# Mutating an antibody against a Sphingomonas phage head-tail adaptor

The target, a phage head-tail adaptor from Sphingomonas: MSRPGELSGRLRERIAILRRDEARDALGGADGGWHPMGDAWAAIEPAGTGAPVAGEAIRARPRWRMTVRAGAGLMPGDRIRWRGAVLRVRQATADPRLPDRILAEAEEEP

The starting antibody Fv, numbered sequentially along each chain: VH: QVQLQQPGAEVVKPGASVRLSCKASGYTFTNSYMNWVKQRPGQGLEWIGNIFPYWNAINHNEKFKSKATLTADTSSSTAYMQLSSLTSDDSAVYYCARSIPGASYLAYWGQGTTLTVSS VL: DVQMTQSPASLSVSVGETVTITCRASENIGSSLAWYQQKQGKSPQLLVYAASNLAAGVPSRFSGSGSGTQYSLKINSLQSEDFGSYYCQHSLDGKTTFGSGTKLEIK

Modelled complex:
């Protein structure tokens, strides 16, 4: 059972969200560039079961599980700047039982 | 080209409700916040709230949480704001504005709807 | 809740002068700050995003600066079309706050 204070207490990591601009040059930057969308608070944990390969368990990049408030508007394909790392959001889902949050998985970019 | 179309004026009686519309074109409607901003004559800008249609996620300025109800119709690319229990303090220009992408920067604005609450 | 305080509230200046408008946040907001211009009877227009980046089509006489809790908008060599109101703005977690505004009038 999720309570209002329980989510807030977990959201302790500051992230910056970046998104590609669909509209040409509204912000005056290079076409198709990554634009800062502002900060959000997140809960961030290592993703548990990303090791797909039997035999040669070599992972390409660290993966992370993230929780943000739904109002932060995080989407698949976004970049996340967090503690000096740049991540890419691979998946994002909304659980209808917990409509106040978005659950995402992200992977470090080179 | 991004366009946000709003009716120019609405006149309503005190105590009634009104639903203001903002029809969007020229971008993927579900992937941007649609914001609503109030401006009384001679006054500054007040942010009312926004909706992110992809998640149907709504943020409010706490001041307006009981006054304004935000919805979006993705099939018509139209955002709506219903204002309830109207008083003369609700007489203002109401803008819709699209954030580029995310919520941070209101890069595209409608022309505004002038709401007059008058007996 | 972040409060945004602008100063001055109004300013009378002549064409050709240099103007600086300030915005103070009640807490550190990083570079998450924008500036808007609103001319009389018109919709607001985005001038500056992420504290210092000019929006498309904005003349280079405008510049934004600042970090932490103090931010400025500077207009060099003011033109007659620059008169109007100016607002700073901050967003966090999808919520937006506008500053109180600065009215720039012709002297």
């Amino acid at each position: 059972m999720s309570r209002p204070g329980e989510l807030s207490g977990r959201l302790r990591e500051r992230i910056a969200i970046l998104r590609r601009d669909e509209a040409r040059d509204a912000l005056g930057g290079a076409d198709g560039g990554w634009h800062p969308m502002g900060d959000a608070w997140a809960a961030i944990e290592p993703a548990g079961t990303g090791a797909p390969v039997a035999g040669e368990a070599i992972r390409a990049r660290p993966r992370w599980r993230m929780t943000v408030r739904a109002g932060a508007g995080l989407m698949p394909g976004d970049r996340i700047r967090w503690r000096g790392a740049v991540l890419r959001v691979r998946q994002a889902t909304a659980d209808p039982r917990l409509p106040d949050r978005i659950l995402a998985e992200a992977e470090e970019e080179p | 080209q991004v366009q946000l179309q709003q009716p120019g004026a609405e006149v309503v009686k005190p105590g009634a409700s009104v639903r203001l519309s903002c029809k969007a074109s020229g971008y993927t409607f579900t992937n941007s916040y649609m914001n609503w901003v109030k401006q009384r004559p001679g006054q500054g800008l007040e942010w009312i709230g926004n909706i992110f249609p992809y998640w149907n996620a709504i943020n409010h300025n706490e001041k307006f949480k009981s006054k304004a109800t935000l919805t979006a119709d993705t099939s018509s690319s139209t955002a709506y704001m219903q204002l309830s229990s109207l008083t003369s303090d609700d007489s203002a220009v109401y803008y819709c504005a699209r954030s580029i992408p995310g919520a941070s920067y209101l890069a595209y604005w409608g022309q505004g709807t002038t709401l007059t609450v008058s007996s | 809740d972040v409060q945004m305080t602008q100063s001055p509230a109004s300013l009378s200046v002549s064409v050709g002068e240099t103007v600086t408008i300030t915005c103070r946040a009640s807490e550190n907001i990083g570079s998450s700050l924008a500036w808007y211009q609103q001319k009389q009877g018109k919709s607001p227009q985005l001038l500056v995003y992420a504290a210092s980046n000019l929006a498309a089509g904005v003349p280079s006489r405008f510049s934004g600066s600042g970090s932490g809790t103090q931010y400025s908008l500077k207009i060099n060599s003011l033109q007659s079309e620059d008169f109007g109101s100016y607002y700073c703005q901050h967003s966090l977690d999808g919520k937006t706050t506008f500053g109180s505004g600065t009215k720039l009038e012709i002297k």

All structures and binding outcomes here are computed predictions, with no experiments behind them.

## 1. Heavy-chain G102R

Gly102, in CDR-H3, only grazed the target's Arg19 and Met37. Relative to the incumbent, which was the starting design, G102R weakened the predicted association.

The arginine reached the target's Arg19, Met37 and Met75, hydrogen-bonded to the Gly73 backbone and formed a salt bridge with Asp78. Repulsion from the nearby, positively charged Arg19 may have outweighed those gains.

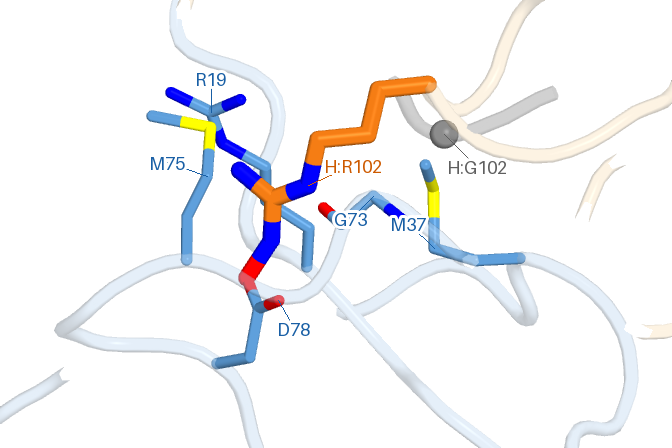
Heavy-chain G102R with target Arg19, Met37, Gly73, Met75 and Asp78; the old side chain is gray, the new one orange and target residues blue. Here and below, any dashes link polar atoms that lie close in one sampled model; the discussion ignores those that don't recur across predictions.

## 2. Heavy-chain A57P

Ala57, in CDR-H2, rested against the target's Ala70. With A57P, predicted affinity fell below the incumbent's.

Proline kept that contact, but heavy-chain Asn31 lost touch with the target's Met75. The rigid ring may have shifted the neighboring loops.

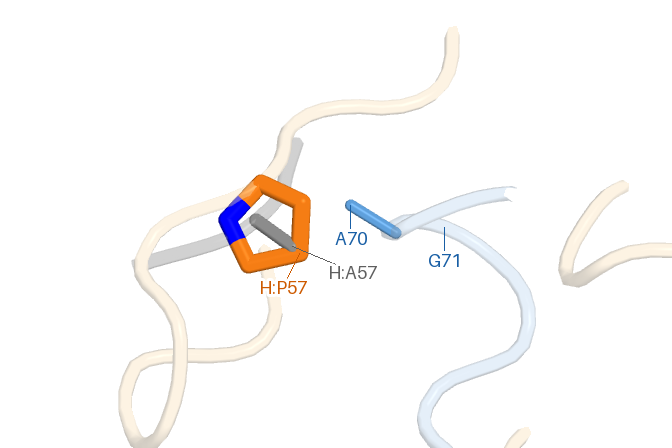
Heavy-chain A57P beside target Ala70 and Gly71.

## 3. Heavy-chain Y54I

Tyr54, also in CDR-H2, lay against the target's Met75. The modelled interface for Y54I was likely worse than the incumbent's.

Isoleucine still met Met75, though heavy-chain Asn31 no longer did. New contacts, from heavy-chain Trp55 to target Gly73 and light-chain Ser91 to target Asp39, did not compensate. A flat aromatic ring probably suited methionine better than a branched side chain.

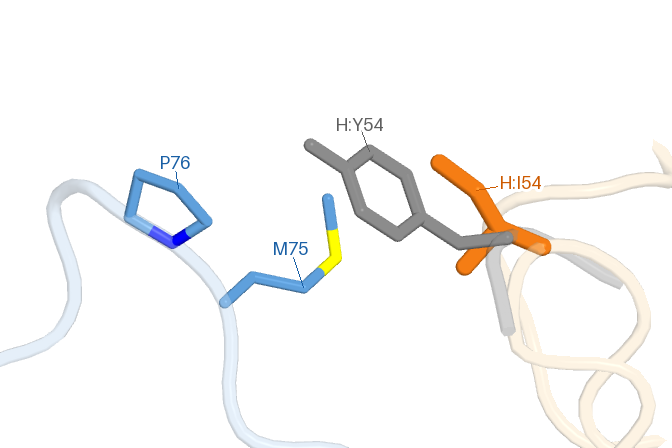
Heavy-chain Y54I near target Met75 and Pro76.

## 4. Light-chain D93T

Asp93, in CDR-L3, shared a backbone hydrogen bond with the target's Asp39, leaned on Ala40 and hydrogen-bonded to the Trp41 backbone. D93T appeared highly detrimental to predicted binding.

The mutant could not be placed on the target reliably. Threonine is shorter and uncharged, and may have been unable to replace aspartate's hold on this strand.

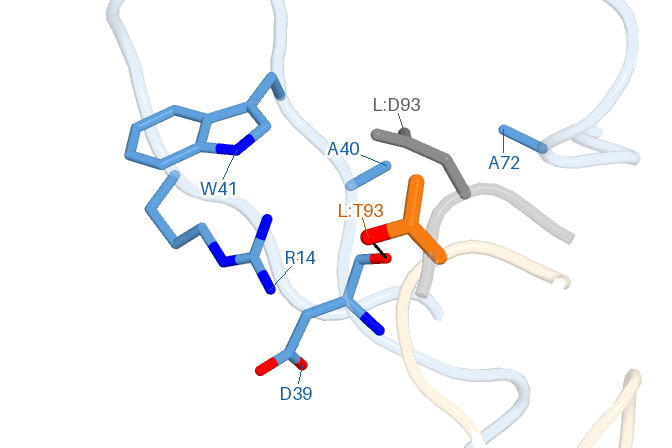
Light-chain D93T with target Arg14, Asp39, Ala40, Trp41 and Ala72.

## 5. Heavy-chain S104K

Ser104, in CDR-H3, touched the target's Met37 and hydrogen-bonded to the backbone of Met37 and Gly38. Predicted binding after S104K was far worse than the incumbent's.

No convincing arrangement of the complex emerged. A small hydroxyl can tuck against a strand's backbone, where a long, charged lysine probably had no room.

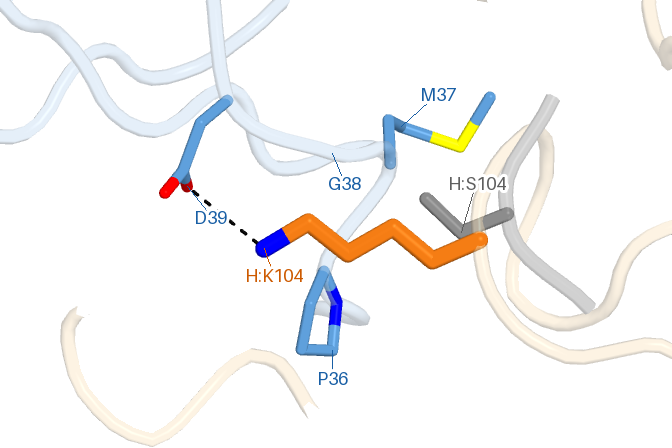
Heavy-chain S104K alongside target Pro36, Met37, Gly38 and Asp39.

## 6. Heavy-chain Y33W

Tyr33, in CDR-H1, hydrogen-bonded to the backbone of the target's Gly71, Ala72 and Gly73 and lay over both glycines. Our calculations indicated that Y33W was roughly neutral toward complex formation, so tyrosine stayed.

Tryptophan covered the same stretch without the hydrogen bonds. Its broader ring may have made up for them through packing.

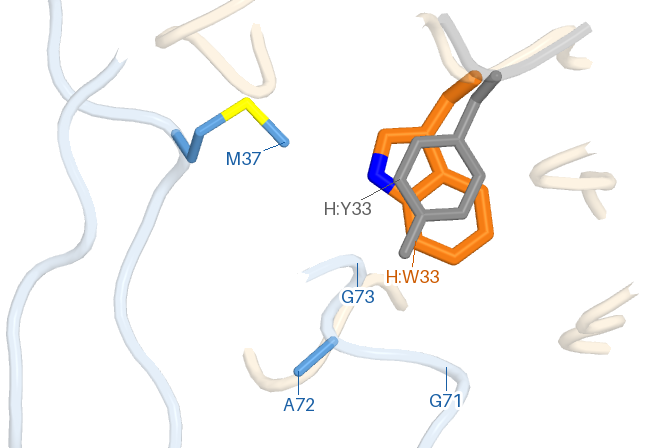
Heavy-chain Y33W with target Met37, Gly71, Ala72 and Gly73.

## 7. Light-chain D93S

This mutation put serine in place of Asp93, which held the target's Asp39, Ala40 and Trp41. Relative to the incumbent, D93S weakened the predicted association, though less severely than threonine had.

Serine preserved the backbone bond to Asp39 but lost Ala40 and Trp41, suggesting that aspartate's side chain contributed beyond the backbone pairing.

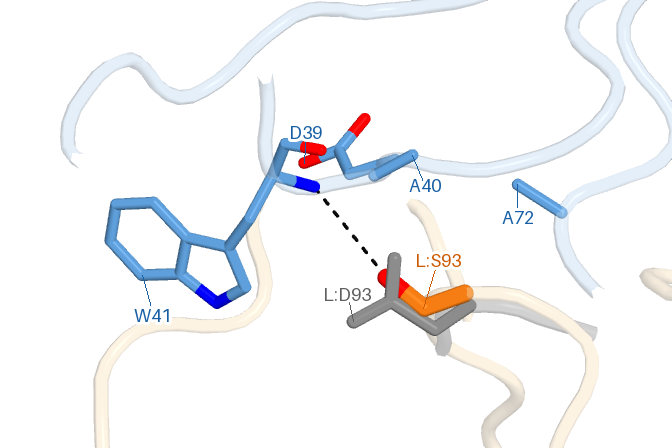
Light-chain D93S near target Asp39, Ala40, Trp41 and Ala72.

## 8. Light-chain D93L

Leucine, similar in shape but nonpolar, next replaced Asp93 against the target's Asp39 to Trp41 strand. With D93L, predicted affinity dropped far below the incumbent's.

The model found no dependable binding position. All the replacements lacked the carboxylate, a good partner for backbone NH groups. Leucine and threonine also added branched, nonpolar bulk, which may explain why they fared worse than serine.

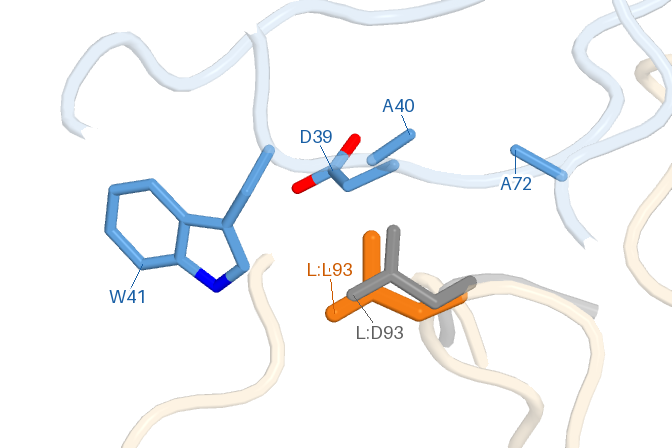
Light-chain D93L, laid onto the earlier design's pose, with target Asp39, Ala40, Trp41 and Ala72.

## 9. Heavy-chain N59Y

Asn59, in CDR-H2, sat against the target's Gly71 and hydrogen-bonded to its backbone. The modelled interface for N59Y was likely much worse than the incumbent's.

The mutant's placement was too uncertain to read contacts from. Tyrosine removed the amide and may have been too large for so close an approach.

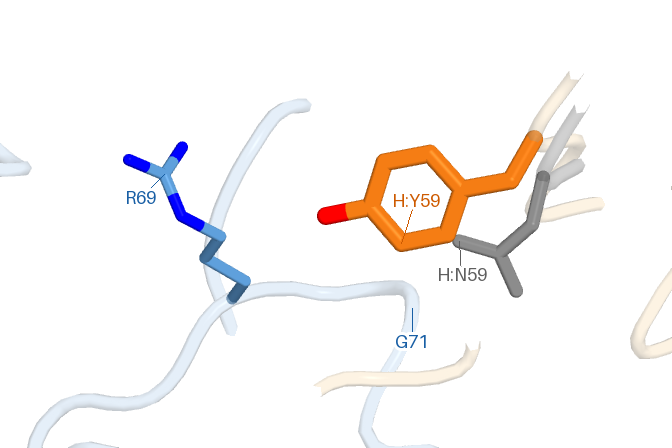
Heavy-chain N59Y beside target Arg69 and Gly71.

## 10. Light-chain G94V

Gly94, in CDR-L3, made only glancing contact with the target's Gly71 and Ala72. G94V appeared strongly detrimental to predicted binding.

The complex could not be modelled with confidence. Valine may have crowded the target or denied the loop a backbone shape that glycine allows, disturbing the adjacent light-chain Asp93.

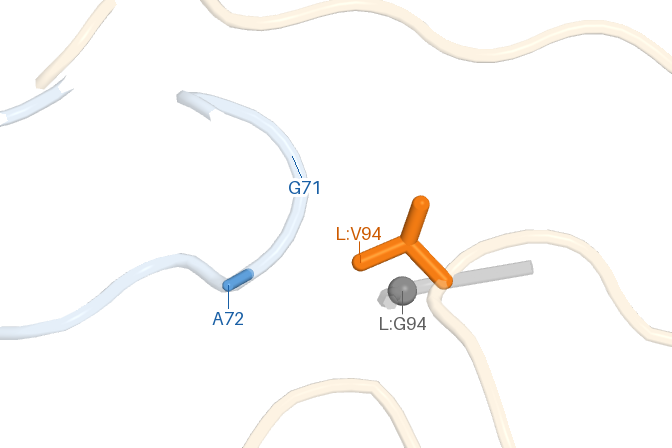
Light-chain G94V near target Gly71 and Ala72.

## 11. Heavy-chain Y108F

Tyr108, at the end of CDR-H3, rested on the target's Ala26. Predicted binding after Y108F was on par with the incumbent's, and the mutation was not kept.

Phenylalanine made the same contact, so the hydroxyl seemed dispensable in this design.

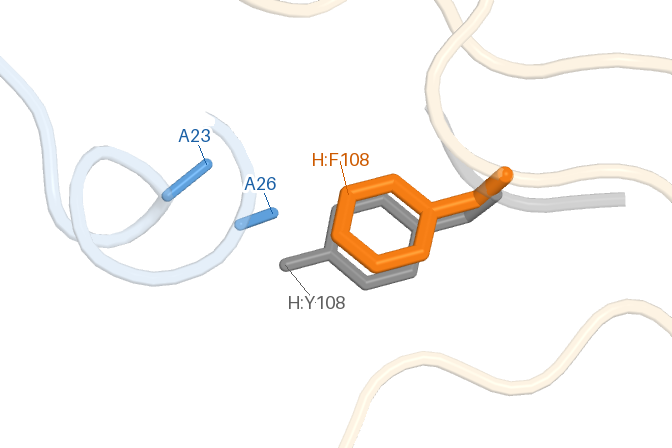
Heavy-chain Y108F with target Ala23 and Ala26.

## 12. Light-chain L54R

Leu54, in CDR-L2, just brushed the target's Leu27. Our calculations indicated that L54R was about neutral toward complex formation, leaving the incumbent in place.

Arginine was equally peripheral, which probably explained why such different chemistry mattered so little.

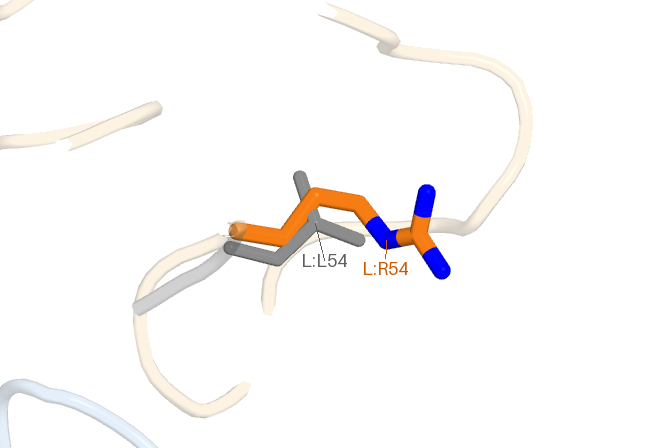
Light-chain L54R, with no target residue close enough to be drawn.

## 13. Heavy-chain N59D

Aspartate replaced Asn59, the hydrogen-bonding partner of the target's Gly71 backbone. Relative to the incumbent, N59D weakened the predicted association.

Aspartate lost the bond and hardly reached Gly71, although heavy-chain Tyr108 gained a hydrogen bond to the target's Ala26 backbone. Aspartate matches asparagine in size but cannot normally donate a hydrogen bond. Together with the tyrosine mutant, this suggested that the site needed a compact donor.

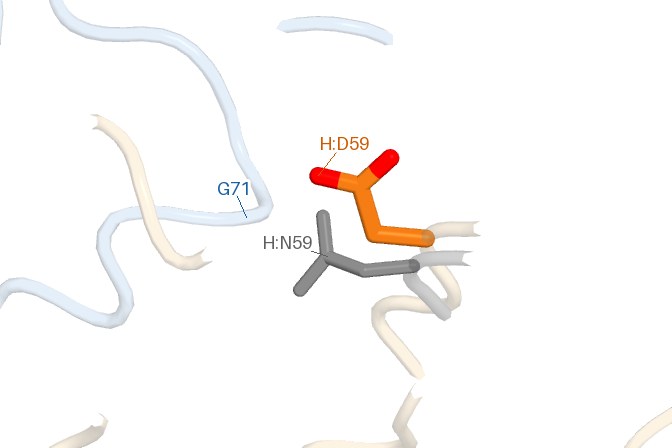
Heavy-chain N59D beside target Gly71.

## 14. Heavy-chain A103G

Ala103, in CDR-H3, had only marginal contact with the target's Met37. With A103G, predicted affinity rose above the incumbent's, and this mutant became the new incumbent.

Glycine was just as marginal. Elsewhere, heavy-chain Tyr108 gained a hydrogen bond to the target's Ala26 backbone, while heavy-chain Tyr33 lost its packing against target Gly73. That same new bond had accompanied the losing N59D, so the contacts offered no clear explanation. Extra flexibility may have let the loop settle more comfortably.

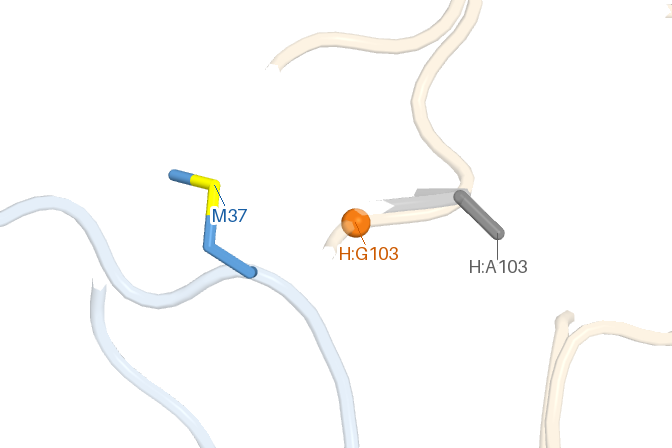
Heavy-chain A103G near target Met37.

## 15. Heavy-chain Y105R

In the A103G incumbent, Tyr105 of CDR-H3 lay against the target's Pro36. The modelled interface for Y105R was likely better than the incumbent's, and the mutation was kept.

Arginine only skimmed the target's Leu27 and His35. Packing disappeared between heavy-chain Tyr33 and target Gly71 and between light-chain Tyr49 and target Leu27, as did the backbone bond from light-chain Ala56 to target Ala26. These losses did not explain the gain. Replacing the ring may have let the target's nearby loop sit differently.

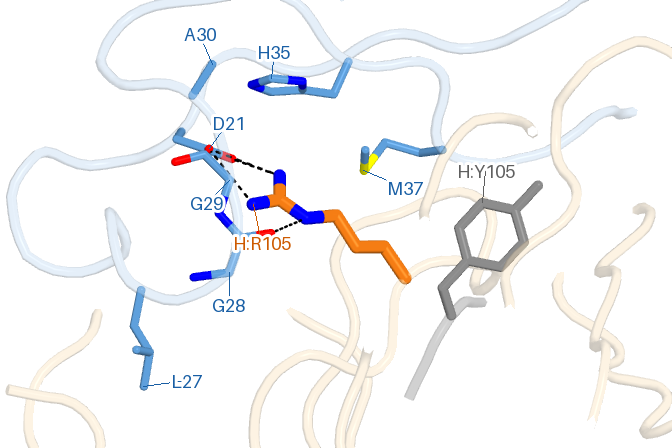
Heavy-chain Y105R with target Asp21, Leu27, Gly28, Gly29, Ala30, His35 and Met37.

## The final design

The best design overall carried heavy-chain A103G/Y105R: VH: QVQLQQPGAEVVKPGASVRLSCKASGYTFTNSYMNWVKQRPGQGLEWIGNIFPYWNAINHNEKFKSKATLTADTSSSTAYMQLSSLTSDDSAVYYCARSIPGGSRLAYWGQGTTLTVSS VL: DVQMTQSPASLSVSVGETVTITCRASENIGSSLAWYQQKQGKSPQLLVYAASNLAAGVPSRFSGSGSGTQYSLKINSLQSEDFGSYYCQHSLDGKTTFGSGTKLEIK

Its predicted binding was far better than the starting design's, with moderate confidence in the interface. In this model, heavy-chain Arg98 formed a salt bridge with the target's Asp25, heavy-chain Tyr108 also rested on Asp25, and light-chain Ala50 met the target's Pro36.

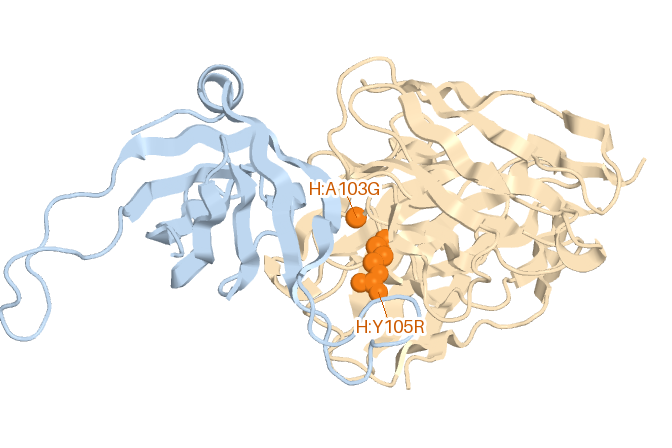
The final complex, with the target pale blue, the binder pale orange and side chains that differ from the start as orange spheres.

## What the predictions favored

Along the target's Met37 to Trp41 strand, the predictions favored small polar side chains that could hydrogen-bond to backbone: serine at heavy-chain 104 and aspartate at light-chain 93, with glycine beside it at 94. At the target's Gly71 to Gly73, they favored asparagine at heavy-chain 59 and accepted tyrosine or tryptophan at heavy-chain 33.

Against the target's Met75, tyrosine beat isoleucine at heavy-chain 54. Heavy-chain Phe52 also packed there, and Trp55 reached the target's Ala92 to Ala94 and Ile102, though neither was mutated. In CDR-H3, the predictions preferred glycine at 103 and, on that background, arginine at 105, for reasons that remained uncertain. Heavy-chain 108 tolerated phenylalanine, and light-chain 54 tolerated arginine.

The predictions argued against arginine at heavy-chain 102, close to the target's Arg19, and against proline at heavy-chain 57. Most of all, they disfavored bulky or branched replacements at heavy-chain 59 and 104 and light-chain 93 and 94, where the antibody lay close to the target's backbone.